A nanobody against a plant oxidoreductase domain

The binder covers a patch where a helical face of the target meets a loop and a short strand, mixing exposed glutamates and an arginine with threonines and hydrophobic side chains. The target is a Gfo/Idh/MocA-like oxidoreductase N-terminal domain-containing protein from flowering plants (Mesangiospermae), possibly just one domain of it, and the binder is a 121-residue nanobody. Every structure and binding effect described here is computed, and none has been measured.

Target sequence: MADETKVRFGIVGCAQISIKLCKALSKAPNATLIAIGSRSLEKATAFATEQGLLEVVRVYGSYEAVLEDDEVDAVYIPLPTALHATWAVKAAKRGKHVLLEKPVAMNVAELDRILEACEVNGVQFMDGTMWVHHPRTKKMKEALSDEQRFGQLKW

Starting nanobody: QVQLVETGGGLVQPGGSLRLSCAASGFTFSEVYMGWARQVPGKGLEWVSYISNSGFTYYQDSVKGRFTISRDNAKSTVYLQMNSLKPEDTAVYYCATISFDPRGYRAKVSWGQGTQVTVSS

Here is the predicted structure of the unmutated complex.
Amino acid sequence: MADETKVRFGIVGCAQISIKLCKALSKAPNATLIAIGSRSLEKATAFATEQGLLEVVRVYGSYEAVLEDDEVDAVYIPLPTALHATWAVKAAKRGKHVLLEKPVAMNVAELDRILEACEVNGVQFMDGTMWVHHPRTKKMKEALSDEQRFGQLKW
Amino acid sequence: QVQLVETGGGLVQPGGSLRLSCAASGFTFSEVYMGWARQVPGKGLEWVSYISNSGFTYYQDSVKGRFTISRDNAKSTVYLQMNSLKPEDTAVYYCATISFDPRGYRAKVSWGQGTQVTVSS
């Protein structure tokens, strides 16, 4: 019953930046971390061990396994920016809400791919950057030239 | 059902060496990660080292280059060679297993009884 109001997060990539998200999720009343994935089980296990999460979260040896976990509602993708569009689109296709760190995309074309995939699949895109977000395609392409961008976290 | 028996602890001077051993039974030793955690006085339990079933090793930063973990699957035994010991290595050392359930979702850790290591002049 209480689980129905919490967003269950998976982390796609065990990068140092993920430590900040782990700490933020431990304090959030409506979100929880349930899964961590890396390119290998050994790397994901080492990250979970360093963060005191080994018995708390699910540990996967691939990025895909996080996306295939039906209990994961949303994913954080702390991979290099060049990989954001690839993995965000895959996440959206599996019905996962997507959280990306800035910069969220390398260019307007990649941002459009991310936003379209989220819209088509009925999932939310979230970023940690204040950007002006326009729902029209042409105005979305202009958002990357502004110093401000907006994303909204929806539950 | 899981049994882990640590030996090899004791009192040693700074700069000395000890070798911890952990004899294991009650599970398929070759299929799990084996490792060591320690309880330092005034601190919580912390992982020191582990070795995966494929031989991948993890060491916390404070012991890298001084400690070496190894396993002997034929004897169902894991070892921790501790060299260049420092007073801050004083702790109760616990042997541990790290296993993943058959579905691979979540790690389960089982603990031994612990062995005291004291590094003092």

Numbering runs sequentially along each chain and follows no antibody scheme. At the start, the binder's CDR1 and CDR2 loops face the target helix that runs through Leu41 to Glu50. CDR3 reaches both that helix and the loop and strand from Leu54 to Tyr60, while the binder's framework Trp47 lies against target Thr49 and Leu54. Each round makes substitutions in the current lead, initially the starting nanobody.

1. Is Y58F+F100L predicted to weaken or strengthen the association with the target? It weakens it, and the starting design remains the current lead. In CDR2, Phe58 keeps the tyrosine's contacts with target Ala46, Thr49 and Glu50. In CDR3, Leu100 still meets target Leu41 but no longer reaches Thr45, and binder Tyr105 loses both its backbone hydrogen bond to Val59 and its contact with Tyr60. Despite new contacts at target Ala46 and Val56, the smaller leucine may leave CDR3 less well seated, though this pair cannot assign blame.

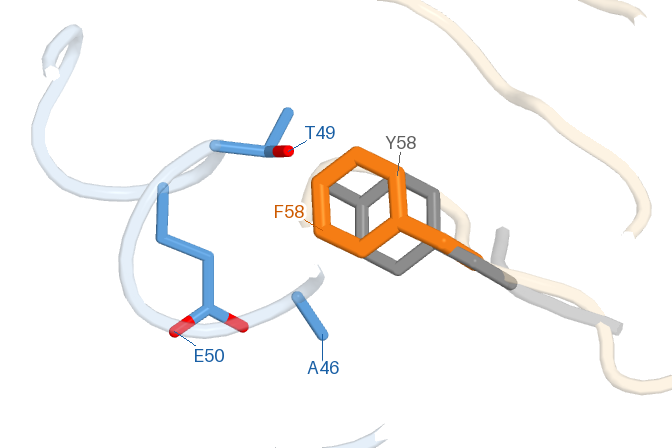
Y58F beside target Ala46, Thr49 and Glu50, with the old side chain gray, the new one orange and target residues blue. These views use one predicted model apiece and draw its polar contacts as dashes; a bond that most other predictions lack is treated as absent in the text.

2. Does G104T hurt the binder's predicted binding? No, it helps, and the variant becomes the current lead. Gly104 in CDR3 only grazes target Tyr60, and Thr104 only grazes Arg58, so contacts do not explain the gain. Replacing a flexible glycine may steady the loop.

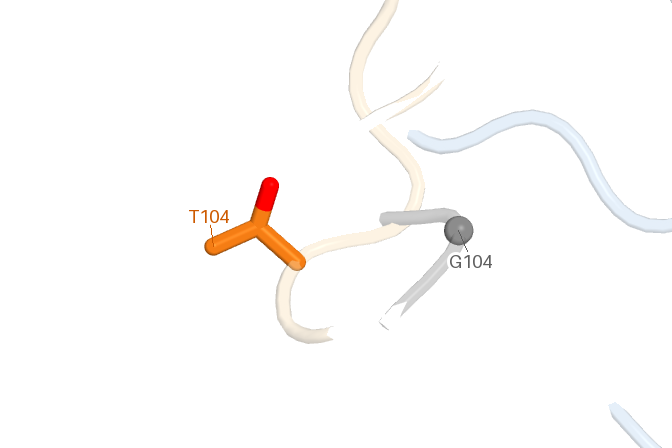
G104T, with the old binder laid onto the new pose and no target residue close enough to draw.

3. Is the binder expected to bind better with Y58D? No, far worse, so the current lead stays. Binder Tyr58 rests on target Thr49 and Glu50, whereas the aspartate variant cannot be placed reliably on the target. Aspartate gives up the broad ring and would bring a negative charge near Glu50, and either could be costly.

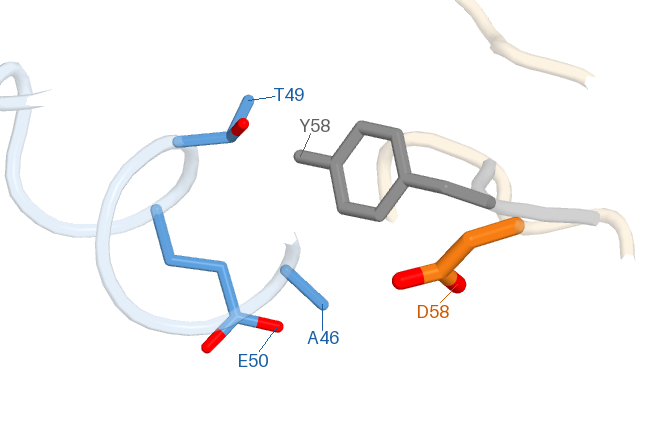
Y58D laid onto the earlier design's pose, with target Ala46, Thr49 and Glu50.

4. What does T104N do to the modelled interaction? Nothing notable; it holds, and the current lead keeps its threonine. Binder Thr104 brushes target Arg58, and Asn104 brushes Arg58 and Tyr60. Two differently shaped polar side chains serve about equally, which suggests that no specific fit is needed at this edge.

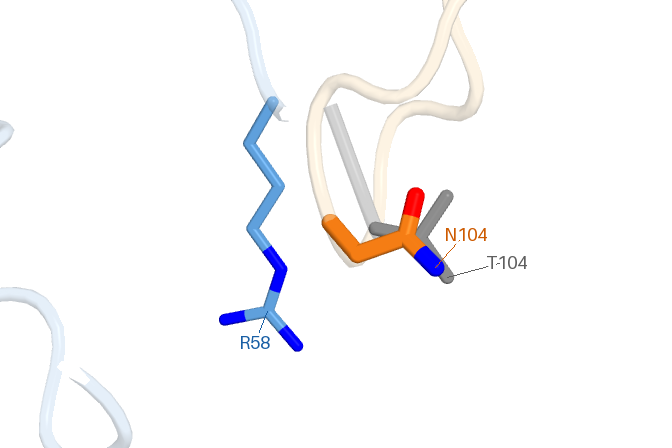
T104N beside target Arg58.

5. Is predicted binding enhanced by S54D+F100W? No, it is greatly diminished, and the pair is dropped. In the current lead, Ser54 of CDR2 hydrogen-bonds to target Glu42, and Phe100 nestles against Leu41, Thr45 and Val59. The variant has no dependable bound structure. Aspartate could repel Glu42, and tryptophan could be too bulky for the phenylalanine's place, but the two effects cannot be separated.

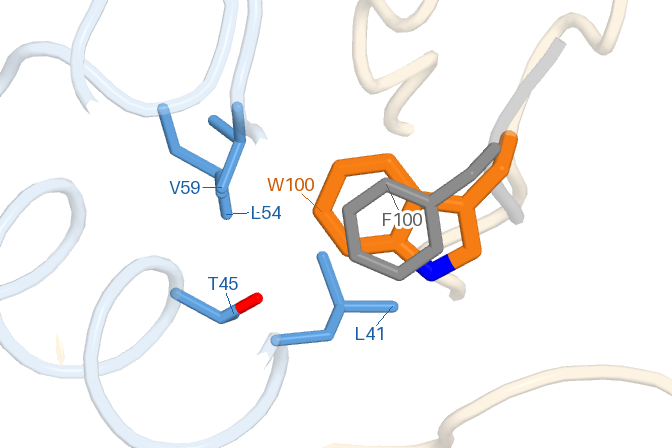
F100W with target Leu41, Thr45, Leu54 and Val59.

6. Does F100V+V109R weaken or strengthen the computed association? It weakens it severely, leaving the current lead in place. Besides Phe100, this removes CDR3's Val109, which lies against target Glu55 and hydrogen-bonds to it through the backbone. An arginine near a glutamate looks attractive, yet no convincing complex emerges. Valine may be too short to stand in for the ring at 100, or arginine may disturb the close approach at 109.

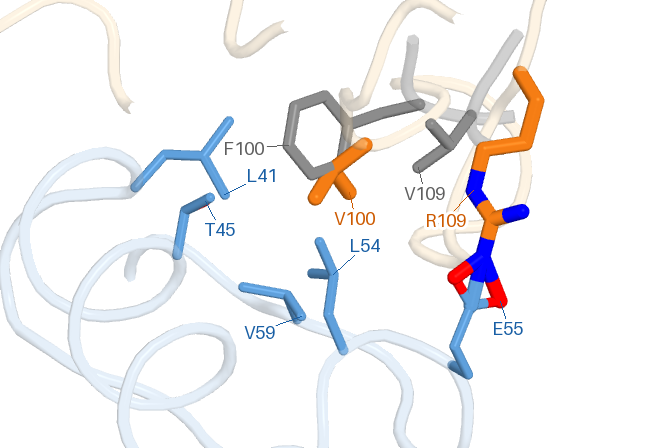
F100V+V109R with target Leu41, Thr45, Leu54, Glu55 and Val59.

7. Is S52E+A107K predicted to hurt binding? Yes, badly, and neither substitution is kept. Binder Ser52 in CDR2 touches target Glu42, and Ala107 in CDR3 touches Leu54. With both small residues replaced, the binder's position becomes uncertain. A glutamate would face a like charge and a lysine would crowd a hydrophobic contact, so either is a plausible cause.

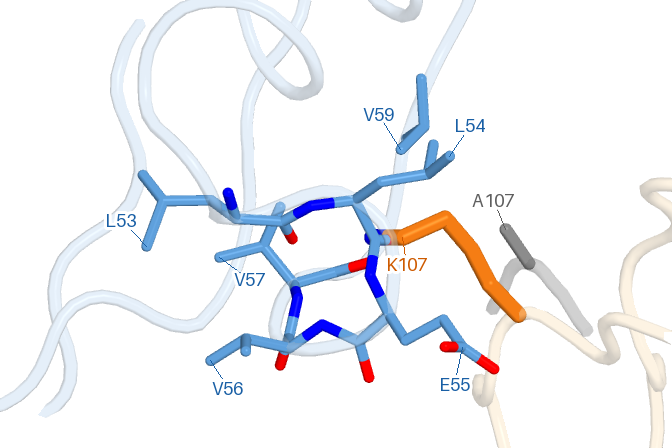
A107K laid onto the earlier design's pose, with target Leu53 through Val57 and Val59.

8. Does the binder bind better in the model with F56W+T57I? Yes, better, and this becomes the current lead. In CDR2, Phe56 lies against target Glu42, while the larger Trp56 spans Glu42 and Ala46. Binder position 57 makes no lasting target contact as threonine or isoleucine. Wider coverage of the helix is the visible change, although isoleucine could also help by supporting the binder's own structure.

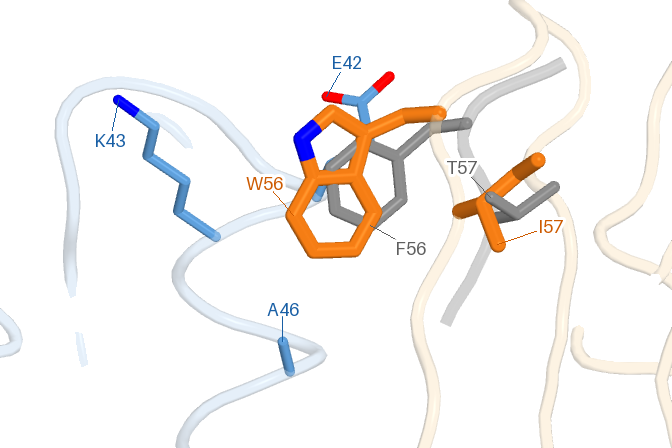
F56W+T57I with target Glu42, Lys43 and Ala46.

9. What is Y105G+K108S expected to do to the interaction? Very little, and the current lead is unchanged. Removing the ring of CDR3's Tyr105 gives up contacts with target Arg58 and Tyr60, and binder Arg106 also loses touch with Arg58. Gly105 nevertheless keeps the backbone-to-backbone hydrogen bond with target Val59, while position 108 just skims Glu55 as lysine or serine. The main chain at 105 may therefore matter more than its side chain.

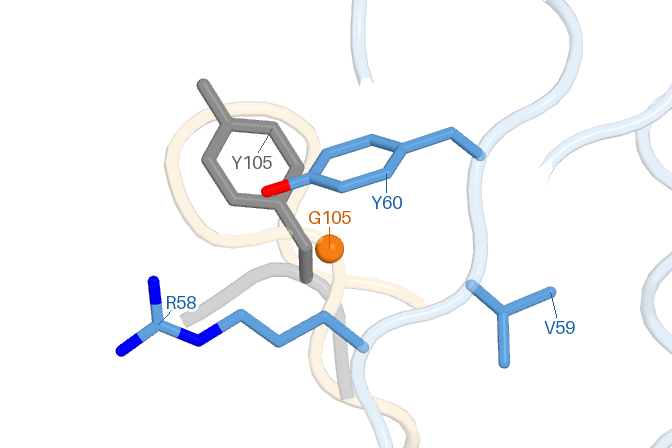
Y105G with target Arg58, Val59 and Tyr60.

10. Is modelled binding enhanced by F100N+R106A? No, it falls sharply, and the pair is set aside. In the current lead, Phe100 covers target Leu41 and Thr45, and Arg106 leans on target Arg58. The variant yields no trustworthy arrangement to compare. Polar asparagine is probably a poor partner for leucine, but shortening the binder's arginine may contribute too.

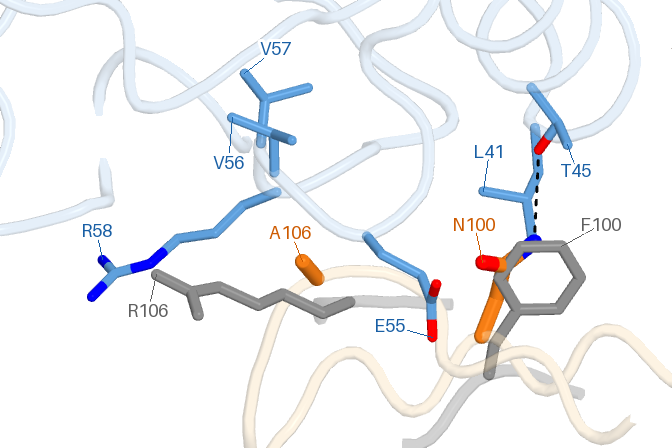
F100N+R106A with target Leu41, Thr45 and Glu55 through Arg58.

11. Would Y50Q+R106Y weaken or strengthen the predicted association? It weakens it greatly, so the current lead stands. Tyr50 in CDR2 lies over target Thr45 and Thr49 and hydrogen-bonds to Thr49 and the backbone of Ala46. Glutamine can form hydrogen bonds but lacks the ring and its reach, which may be why the variant finds no clear docking position. Binder Arg106, the neighbor of target Arg58, is replaced too, so the cause stays open.

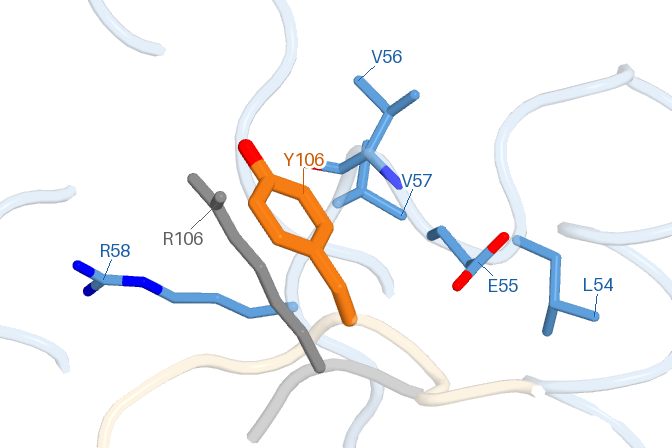
R106Y laid onto the earlier design's pose, with target Leu54 through Arg58.

12. Does M34I+P102K hurt computed binding? No, it helps, and both substitutions enter the current lead. Neither position 34 in CDR1 nor 102 in CDR3 touches the target consistently, before or after, so the contacts offer no explanation. Altered packing within the nanobody, a freer loop without proline or the added positive charge might be responsible.

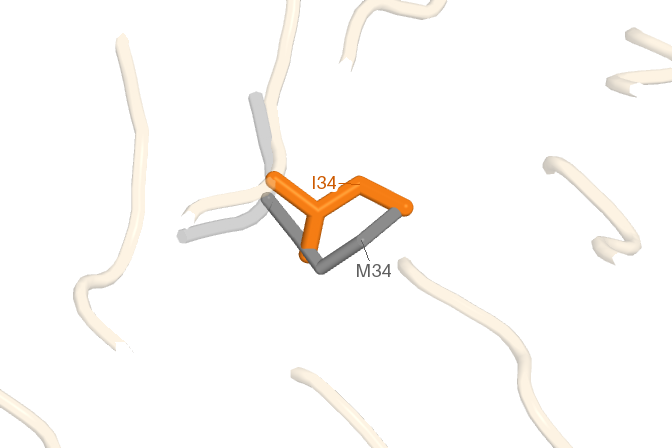
M34I, with no target residue near enough to draw.

13. Is the binder predicted to bind better with Y58F alone? No, about the same, and the current lead retains tyrosine. Both rings rest on target Thr49 and Glu50, so the hydroxyl appears dispensable. This points to F100L as the likelier cause of the loss in round 1, although the rest of the binder has changed since then.

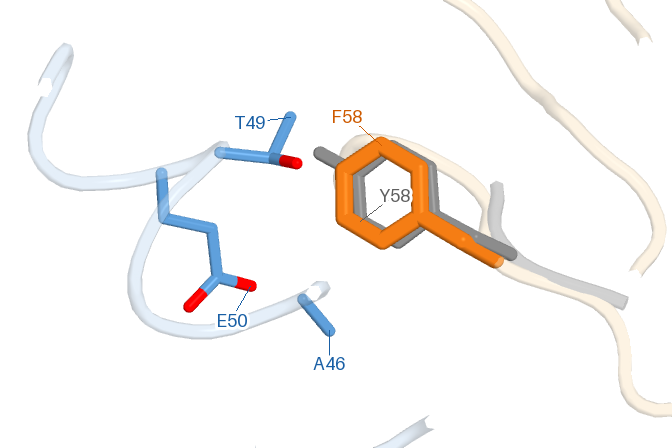
Y58F with target Ala46, Thr49 and Glu50.

14. What does Y58K+T104V do to the predicted interaction? It loosens it greatly, and the pair is not carried forward. Binder Lys58 forms a salt bridge with target Glu50 and touches Ala46, but loses the tyrosine's contact with Thr49. Val104 remains peripheral, glancing off target Arg58 and Tyr60. Valine's share is unknown, but the aspartate and phenylalanine results also suggest that position 58 needs a ring, for which an exposed charge pair is a poor replacement.

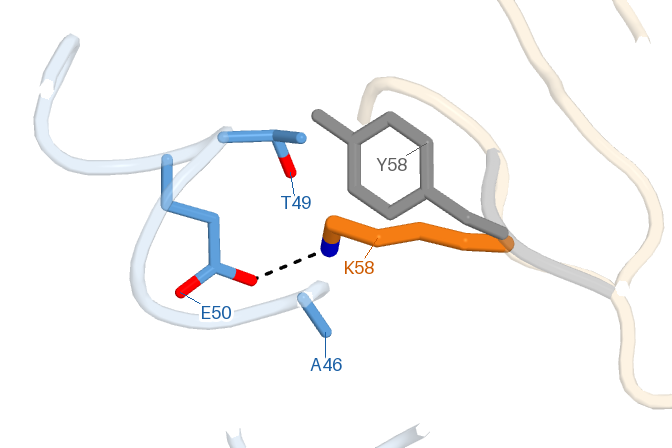
Y58K, with the old binder laid onto the new pose beside target Ala46, Thr49 and Glu50.

15. Is binding expected to be enhanced by Y33L? No, it is diminished, and Tyr33 stays in the current lead. This CDR1 ring lies against target Glu42 and Thr45, whereas leucine scarcely reaches Thr45. Binder Ser52 and Ser54 also lose their hold on Glu42. Tyr50 gains contact with target Thr45 and Phe100 with Val59, but these apparently cannot make up for the loss around the glutamate.

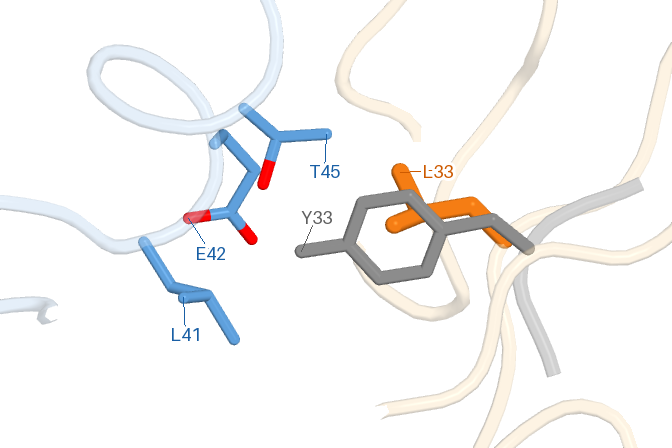
Y33L with target Leu41, Glu42 and Thr45.

16. Does A107Y weaken or strengthen the modelled association? It weakens it, and the current lead keeps alanine. Where Ala107 touches only target Leu54, tyrosine adds Val59 and Thr45, hydrogen-bonding to the latter, and binder Arg106 gains a hydrogen bond to the Glu55 backbone. However, binder Tyr33 comes away from Thr45, and Ser52 and Ser54 from Glu42. The larger side chain seems to win local contacts by displacing others along the helix.

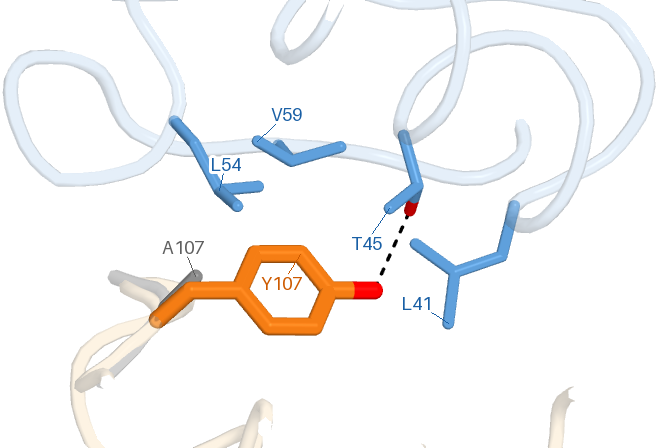
A107Y with target Leu41, Thr45, Leu54 and Val59.

17. Is Y33W+K108R predicted to hurt binding? No, binding is essentially unchanged, and the current lead remains. Binder Trp33 preserves the contacts with target Glu42 and Thr45 and adds Leu41, while Phe100 picks up Val59. Arg108, like the lysine, only skirts target Glu55. Set beside the leucine result, this suggests that position 33 benefits from an aromatic ring, with no evident reward for a larger one.

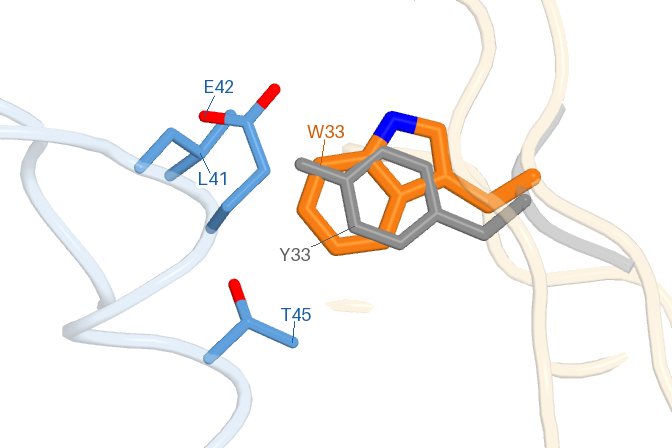
Y33W with target Leu41, Glu42 and Thr45.

The best design overall is the one from round 12, carrying M34I+F56W+T57I+P102K+G104T. It is predicted to bind far better than the starting nanobody, with moderate confidence in its modelled interface.

Final nanobody: QVQLVETGGGLVQPGGSLRLSCAASGFTFSEVYIGWARQVPGKGLEWVSYISNSGWIYYQDSVKGRFTISRDNAKSTVYLQMNSLKPEDTAVYYCATISFDKRTYRAKVSWGQGTQVTVSS

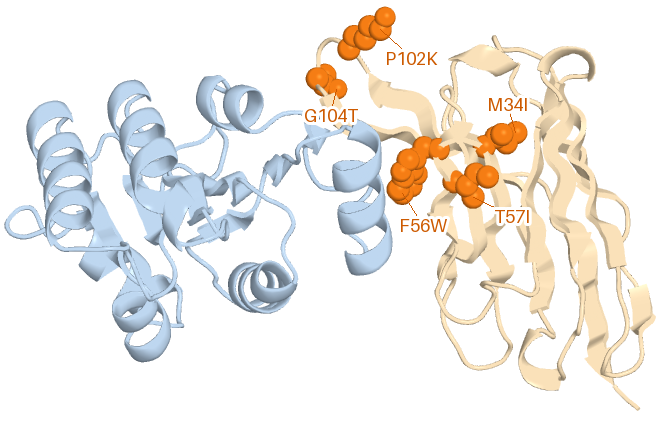
The whole final complex, with the target pale blue, the binder pale orange and the side chains that differ from the start as orange spheres.

On the target's helix, the predictions favor a cover of aromatic binder side chains: tyrosine or tryptophan at 33 over Glu42 and Thr45, Trp56 over Glu42 and Ala46, and tyrosine or phenylalanine at 58 over Thr49 and Glu50. They also favor keeping Tyr50 against Ala46 and Thr49, Phe100 against Leu41 and Thr45, and the small, neutral Ser52 and Ser54 beside Glu42, though these were only changed in pairs.

Along the loop and strand, the favored design surrounds target Leu54 with binder Trp47, Ile98 and a small Ala107, and makes backbone hydrogen bonds from 105 to Val59 and from 109 to Glu55. The side chains at binder 105 and 108 appear more forgiving, and a small polar residue at 104 is preferred to glycine. Positions with little target contact are worth exploring, since some predicted gains arise there. The predictions argue against acidic residues facing Glu42 or Glu50, trading a ring on the helix for a smaller or charged side chain, and adding bulk at 107.